Nanobody recognition of the bacterial ribonuclease P protein

The starting design is a nanobody (VHH) modelled against the protein component of bacterial ribonuclease P, the enzyme that trims precursor tRNAs. All structures here are computed, and calculation rather than experiment decides whether an edit strengthens, weakens or maintains binding.

Target: MVPAQNRLKGAKEIKLLFEKGRGAFGILCGIKYRKNNLKISRFAFVVGLKVSKSAVKRNTAKRRLREAVRKHIKETKPGLDVAIIAKQAIIEAKFDQIEKDVVGLFKKIGLL

Starting nanobody: EVQLVESGGGLVQAGGSLRLSCVASGISLEYSYNAWYRQPPGNERDWVATILERITYYADSVKGRFTVSRDNAKNTLYLQMNSLEPEDTATYYCWDFYDNIWGQGTLVTVSS

This is the structural model for those sequences.
């Protein structure tokens, strides 16, 4: 699991990401991100009905995204709030493809 | 083949109303993450409103005056603009997150 300090949970902060956040786009997911004033970066994971109407499949995708981020969390730079938003293609992807997409996006935005 | 097409822009007097439409082809807007942006003459593109599944968000400058909505049967995103001000003059663009695609824009001119 992603460490508690790195979890983005506040409704106001998540709203700001969808309003004012910058975007970066991969094949399996995309991100919305903005600067925070913290010594850490925080992550939210979004898997909506656009991805699958099956709650089981959405929950599985969310866990796989969390694990991909968890594996790299200690290398991430501080100071960003990030929402990671799954795309439909994630449902049939292998974990290493998800990890590659996440790492690629993190490099694009300067988080890695 | 994937396309968003805006329409409904034009010249309107301050205090007036317009409804913008954004018709999607090649993708479905159902459960999608869509937004309206605007670019005032000589300025950068500014965020106006977002619809994420059923949740809506608005820039402070348009809150209470603009309403974003989506008609899934017509695969169309709408922006109802009321109480228009000269500062609302801009080219308005619709956007889809999942395909990262923009329309070509529709010009709104608000005269004093």
């Amino acid at each position: 699991m992603v460490p508690a300090q790195n979890r983005l949970k506040g409704a106001k902060e998540i709203k700001l990401l969808f309003e004012k956040g910058r975007g970066a786009f991969g094949i399996l997911c995309g991100i919305k991100y903005r600067k925070n004033n913290l010594k850490i970066s925080r992550f939210a994971f979004v898997v909506g009905l656009k991805v699958s109407k099956s709650a089981v499949k959405r929950n599985t995708a969310k866990r796989r995204l969390r694990e991909a981020v968890r594996k790299h969390i200690k290398e991430t730079k501080p100071g960003l709030d990030v929402a990671i938003i799954a795309k439909q293609a994630i449902i049939e992807a292998k974990f290493d493809q998800i990890e590659k997409d996440v790492v690629g996006l993190f490099k694009k935005i300067g988080l890695l | 083949e994937v396309q968003l097409v805006e329409s409904g822009g034009g010249l309107v007097q301050a205090g007036g109303s317009l409804r913008l439409s954004c018709v999607a082809s090649g993708i479905s807007l159902e459960y999608s993450y869509n937004a309206w942006y605007r670019q005032p003459p000589g300025n950068e593109r500014d965020w106006v409103a977002t619809i994420l599944e059923r949740i809506t968000y608005y820039a402070d400058s348009v809150k209470g005056r603009f309403t974003v909505s989506r008609d899934n049967a017509k695969n169309t995103l709408y922006l109802q603009m009321n109480s228009l001000e000269p500062e609302d003059t801009a080219t308005y663009y619709c956007w889809d997150f999942y395909d990262n695609i923009w329309g070509q824009g529709t010009l709104v001119t608000v005269s004093s």

Numbering runs sequentially along each chain, without an antibody scheme. The nanobody's CDR3 lies across the target's strands, with W95, F97 and N100 against target F25. In CDR1, Y33 rests on target F18, K32 and I85, while Y31 meets target L49, K50 and K53. CDR2 and framework W47 cover the target helix bearing K15, F18 and E19.

1. The mutant carrying Y33L, F97Y and Y98M has decreased predicted affinity. Leucine only grazes target F18 and I85, and cannot make Y33's hydrogen bond to the F18 backbone. Y97 bonds to the backbone of target G30 and I85 but leaves target K32, while M98 loses target I85 and the bond to K87. These losses apparently outweigh new contacts elsewhere, and the starting design remains the running best.

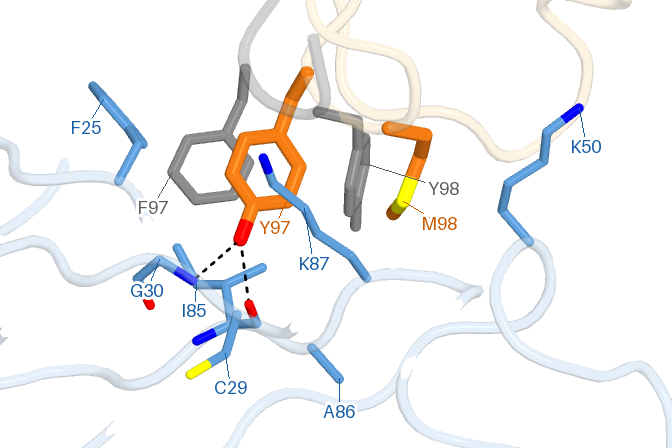
F97Y and Y98M near target F25, G30, K50, I85 and K87, with old side chains gray, new ones orange and target residues blue. The close-ups each come from a single predicted structure, whose polar contacts are dashed; the description keeps to bonds found in a majority of the models.

2. With F97T alone, predicted affinity decreases sharply. The phenyl ring had spanned target F25, G30, K32 and I85, and the mutant has no reliable placement. Threonine is probably too short and polar to cover this patch, where the target's glycine leaves room for a ring.

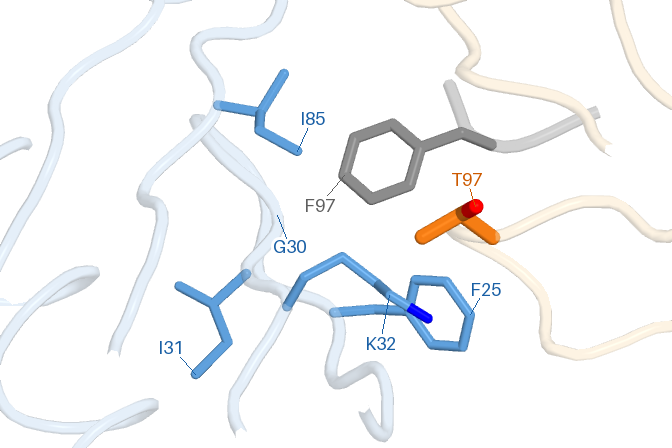
F97T with target F25, G30, K32 and I85.

3. Y57D, in CDR2, decreases predicted affinity. Tyrosine lay against target K15 and E19. Aspartate forms a salt bridge with the lysine but also brings its negative charge near the glutamate, and that repulsion may cost more than the bridge repays.

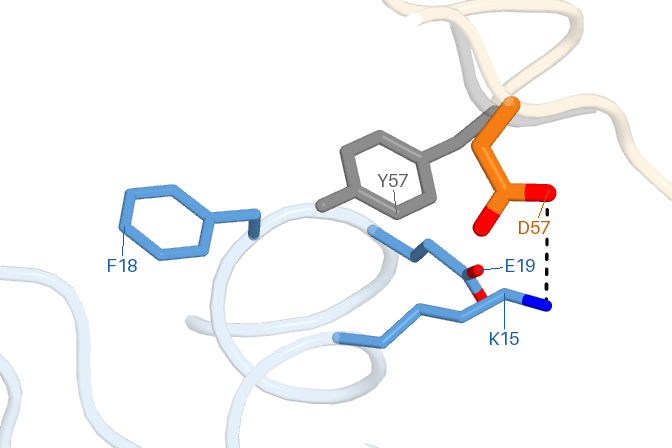
Y57D beside target K15, F18 and E19.

4. Combining S28T, S32R and F97H brings a large decrease in predicted affinity. The complex cannot be modelled with confidence, so the reasons are conjecture. Histidine is a more polar cover for the patch around target F25, and arginine adds positive charge at a position bordering target K50.

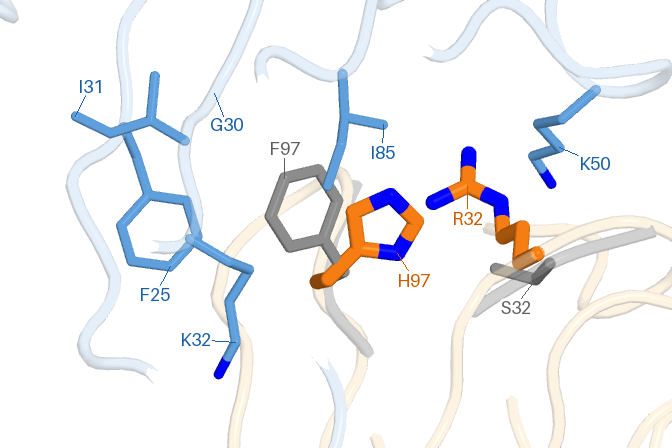
F97H and S32R, laid onto the earlier design's pose, with target F25, K32, K50 and I85.

5. For S28Y, Y31I and L52W together, predicted affinity decreases steeply. The original residues supplied a backbone bond to target K50, a ring against target L49, K50 and K53, and contact with target F18, respectively. No dependable pose emerges to show which replacement is responsible.

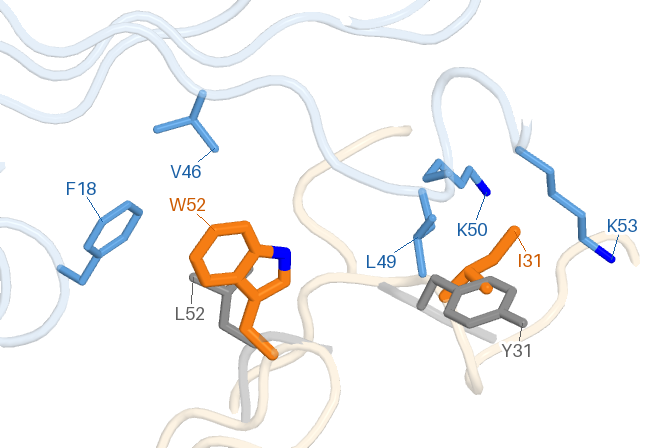
Y31I and L52W with target F18, V46, L49, K50 and K53.

6. Pairing S28Y with Y33W greatly decreases predicted affinity. Y28 keeps the backbone bond to target K50, and W33 still lies on target F18, K32 and I85, but the hydrogen bond to the F18 backbone disappears. This suggests a role for the tyrosine hydroxyl, although the cost of the two edits cannot be separated.

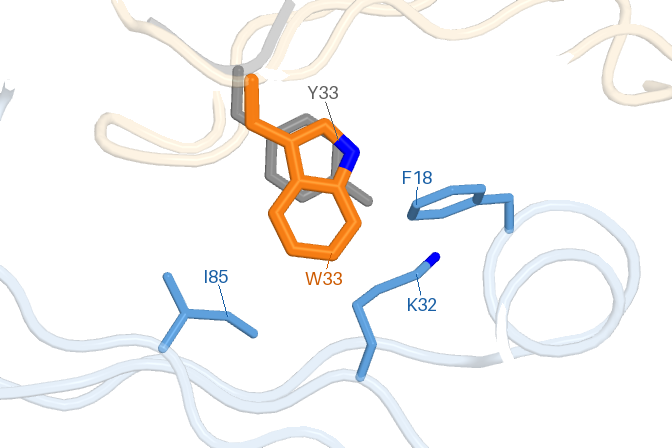
Y33W against target F18, K32 and I85.

7. Y31D leaves predicted affinity essentially unchanged. Aspartate retains contact with target L49 and K50, and replaces the ring's packing on target K53 with a salt bridge. An acid suits these lysines, and the exchange seems about even. The running best is still the starting design.

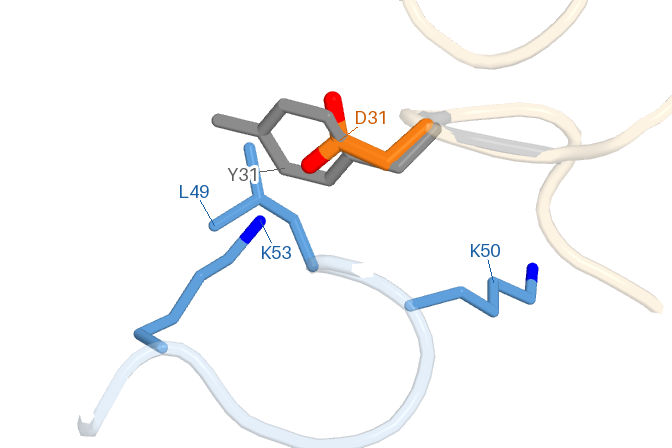
Y31D with target L49, K50 and K53.

8. Predicted affinity decreases for the mutant with Y33L and Y98A. Leucine keeps contact with target F18 but loses the hydrogen bond and the reach to target K32 and I85. Alanine preserves the backbone bond to target K87 while giving up packing on K50 and I85. The smaller side chains probably leave too much surface uncovered.

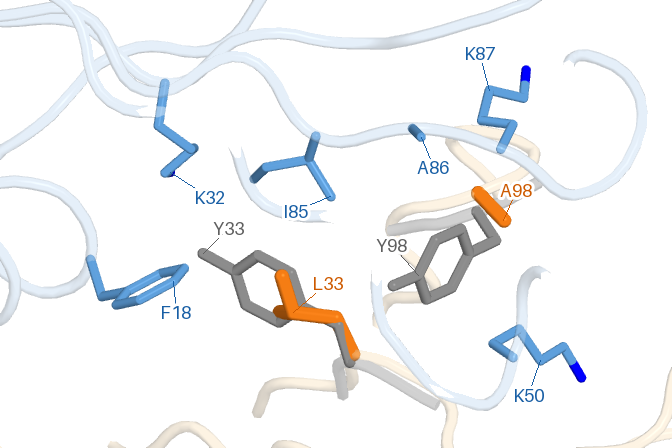
Y33L and Y98A near target F18, K32, K50, I85 and K87.

9. Y33L, F97Y and Y98R together decrease predicted affinity by a wide margin. This mutant, whose placement is uncertain, differs from mutant 1 only in having arginine instead of methionine at position 98. The further decline plausibly comes from putting positive charge near target K50 and K87.

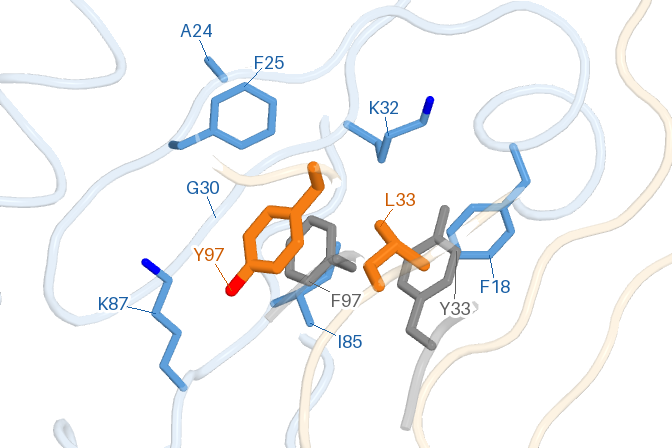
F97Y and Y33L with target F18, F25, G30, K32 and I85.

10. When Y31D is joined by Y57G, predicted affinity increases. D31 again bridges to target K53, while G57 scarcely reaches target K15 and E19, and Y33 loses contact with target I85. Since Y31D alone was neutral, the gain points to glycine, alone or in concert with D31. Glycine avoids the charge conflict of D57, but the contacts do not explain its advantage over tyrosine. Both edits enter the running best.

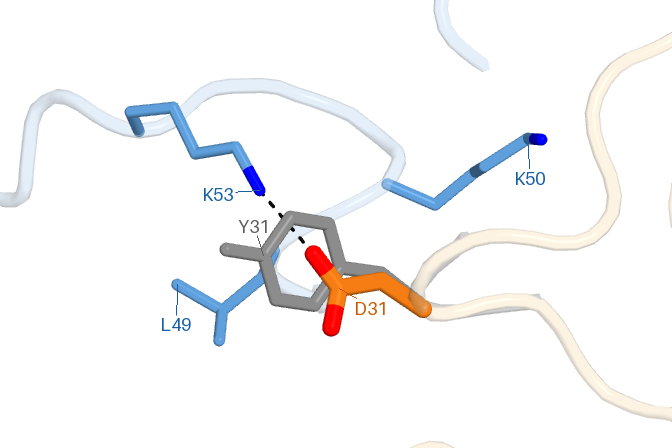
Y31D beside target L49, K50 and K53.

11. E30Y with F97W produces a large decrease in predicted affinity, and no trustworthy pose. Binder E30 had only brushed target K50 and K53, whereas F97 sat amid the strand residues. Tryptophan may be too large for that site, though the loss of an acid near the lysines could also matter.

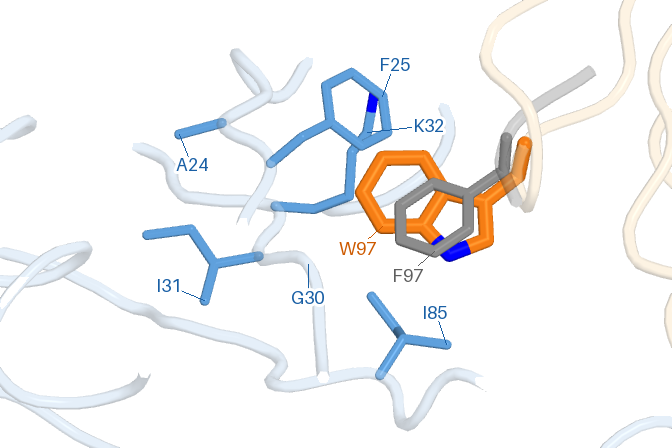
F97W with target F25, G30, K32 and I85.

12. The single edit S32G increases predicted affinity. Serine made only glancing contact with target K50, and glycine makes no persistent contact, but the backbone of binder E30 now hydrogen-bonds to that lysine. Glycine's flexibility may let CDR1 settle more favorably around it. This mutant becomes the running best.

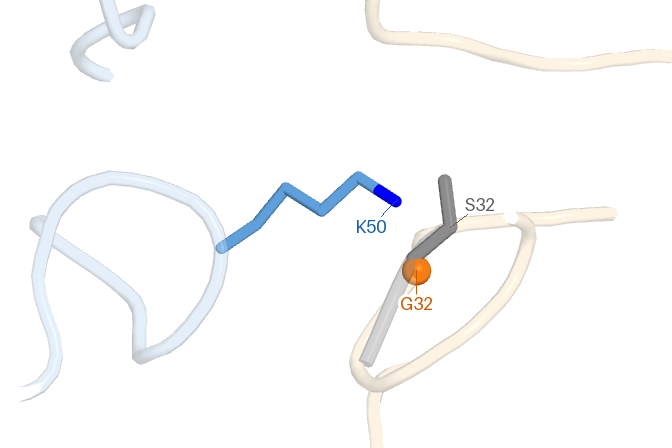
S32G near target K50.

13. Reverting D31Y makes no appreciable difference to predicted affinity. In this background aspartate packs only against target L49, and tyrosine extends that contact to target K50 and K53. As in mutant 7, the position appears to accept either residue, and D31 stays.

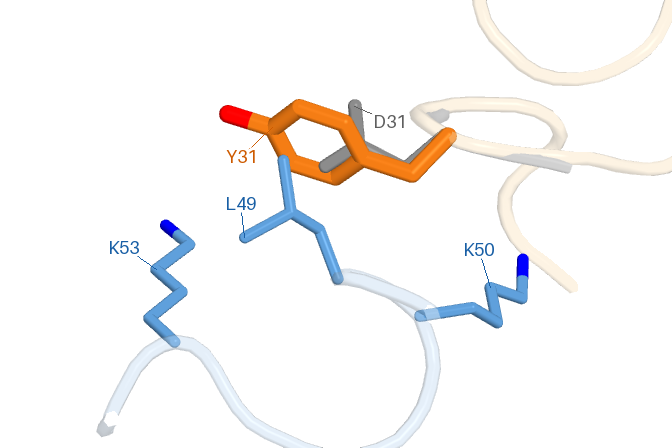
D31Y with target L49, K50 and K53.

14. Predicted affinity increases with T50V, L52F and D99E. Valine packs against target E19, which threonine had only skimmed. Phenylalanine keeps leucine's contact with target F18 and also reaches target V46. Binder Y33 regains target I85 and binder I55 meets target K15, while position 99 has no stable contact before or after. Fuller nonpolar packing by CDR2 is a likely explanation, though no edit is isolated. All three join the running best.

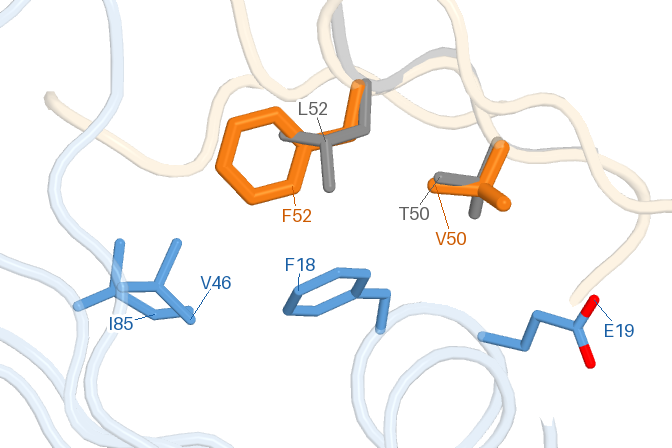
L52F and T50V with target F18, E19, V46 and I85.

15. Restoring D31Y, G32S and F52L together decreases predicted affinity substantially. Y31 regains target K50 and K53, but L52 no longer reaches target V46. The bond from binder E30 to target K50 is lost, as are Y33's bond to target F18 and its packing on target K32. Given that D31Y was neutral earlier, the other two reversions are the likelier causes.

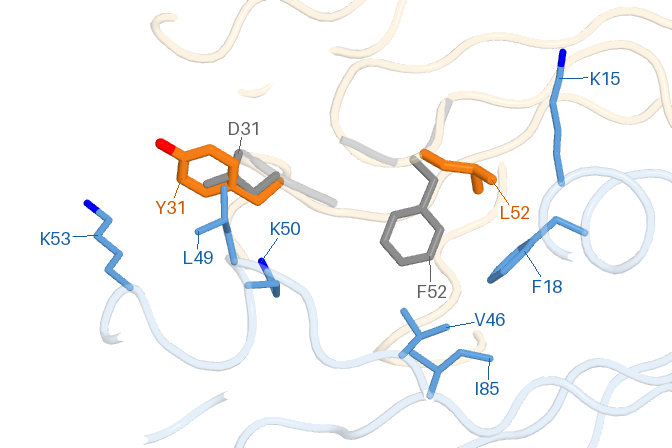
D31Y and F52L near target F18, V46, L49, K50 and K53.

16. The mutant with S28G, F97Y and N100G shows a large decrease in predicted affinity. G28 keeps the backbone bond to target K50. Y97 again bonds to target G30 and I85 while leaving K32, and G100 gives up target F25. Binder Y33 also loses target K32 and I85, and binder V50 loses target E19. The added hydrogen bonds seem not to compensate for the thinner packing.

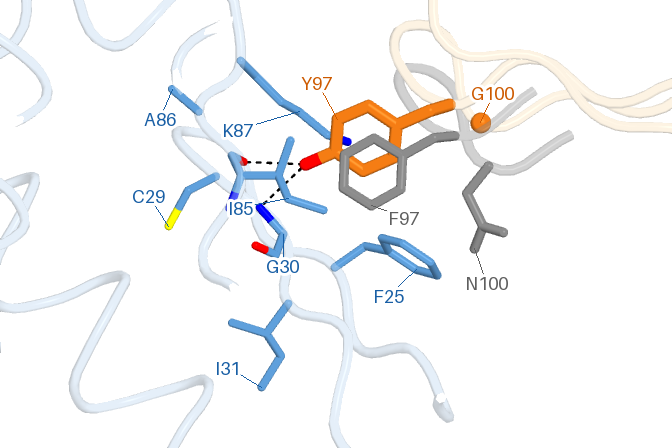
F97Y and N100G with target F25, G30, I85 and K87.

17. Under Y98F, predicted affinity holds about steady. Phenylalanine retains the packing on target K50 and K87 and the backbone bond to K87, and adds contact with target I85. The hydroxyl therefore looks dispensable here. The running best keeps Y98.

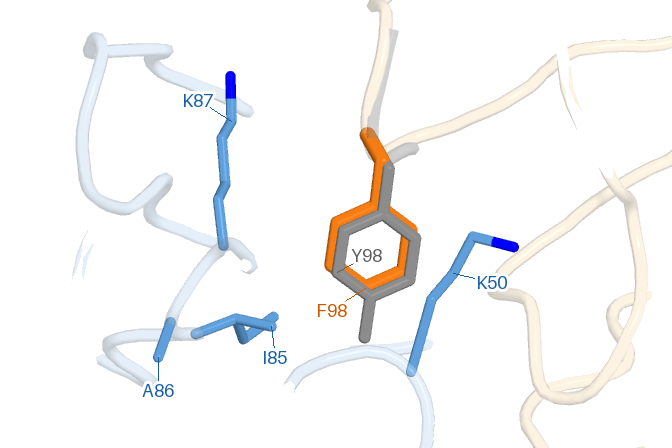
Y98F with target K50, I85 and K87.

18. L29S, E53Y and Y98W in combination decrease predicted affinity severely. L29 had little contact with the target, but binder E53 hydrogen-bonded to the backbone of target L49, and Y98 lay against target K50 and K87. Losing that bond or enlarging the ring could be responsible, but without a credible pose neither can be singled out.

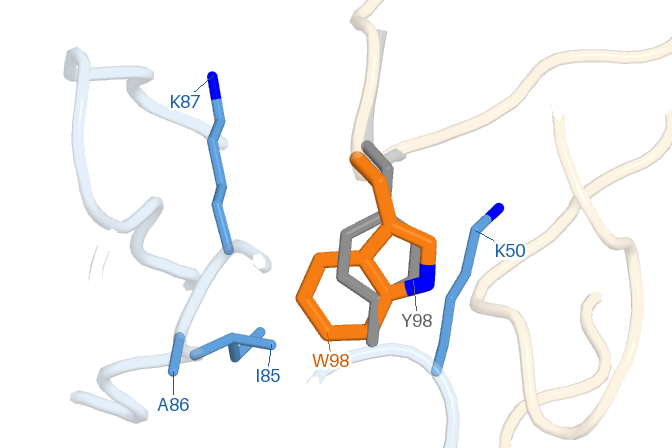
Y98W near target K50, I85 and K87.

The best design overall is mutant 14, which carries Y31D, S32G, T50V, L52F, Y57G and D99E. Its predicted affinity is far higher than that of the starting design, and its interface is modelled with confidence.

Final nanobody: EVQLVESGGGLVQAGGSLRLSCVASGISLEDGYNAWYRQPPGNERDWVAVIFERITGYADSVKGRFTVSRDNAKNTLYLQMNSLEPEDTATYYCWDFYENIWGQGTLVTVSS

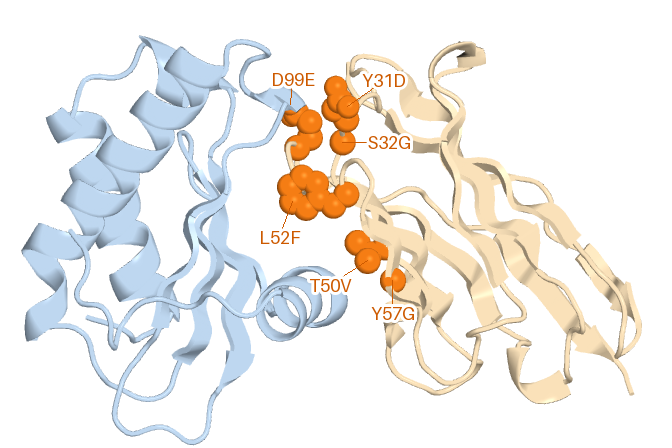
The whole final complex, with the target pale blue, the binder pale orange and side chains that differ from the start as orange spheres.

Against this target, the predictions favor aromatic cover of the surface formed by its F18, F25, K32, V46 and I85. Binder F97 has the clearest support, with W95 and N100 joining it on target F25. Y33 supplies both a ring and a hydrogen bond to the target F18 backbone. F52 and V50, tested together with D99E, extend the nonpolar packing. Binder position 98 accepts tyrosine or phenylalanine.

Around target L49 and K50, the favored design makes hydrogen bonds through the backbone of binder S28 and E30 and through binder E53. Glycine is preferred at binder positions 32 and 57, while position 31 takes either aspartate or tyrosine.

The predictions disfavor threonine at binder position 97, aspartate at 57 beside target E19, and arginine at 98 among the target's lysines. Every other replacement of F97 or Y33 also lowered predicted affinity, although always in company with other edits. An added salt bridge or hydrogen bond is not enough to recommend an edit if it brings like charges together or sacrifices existing packing.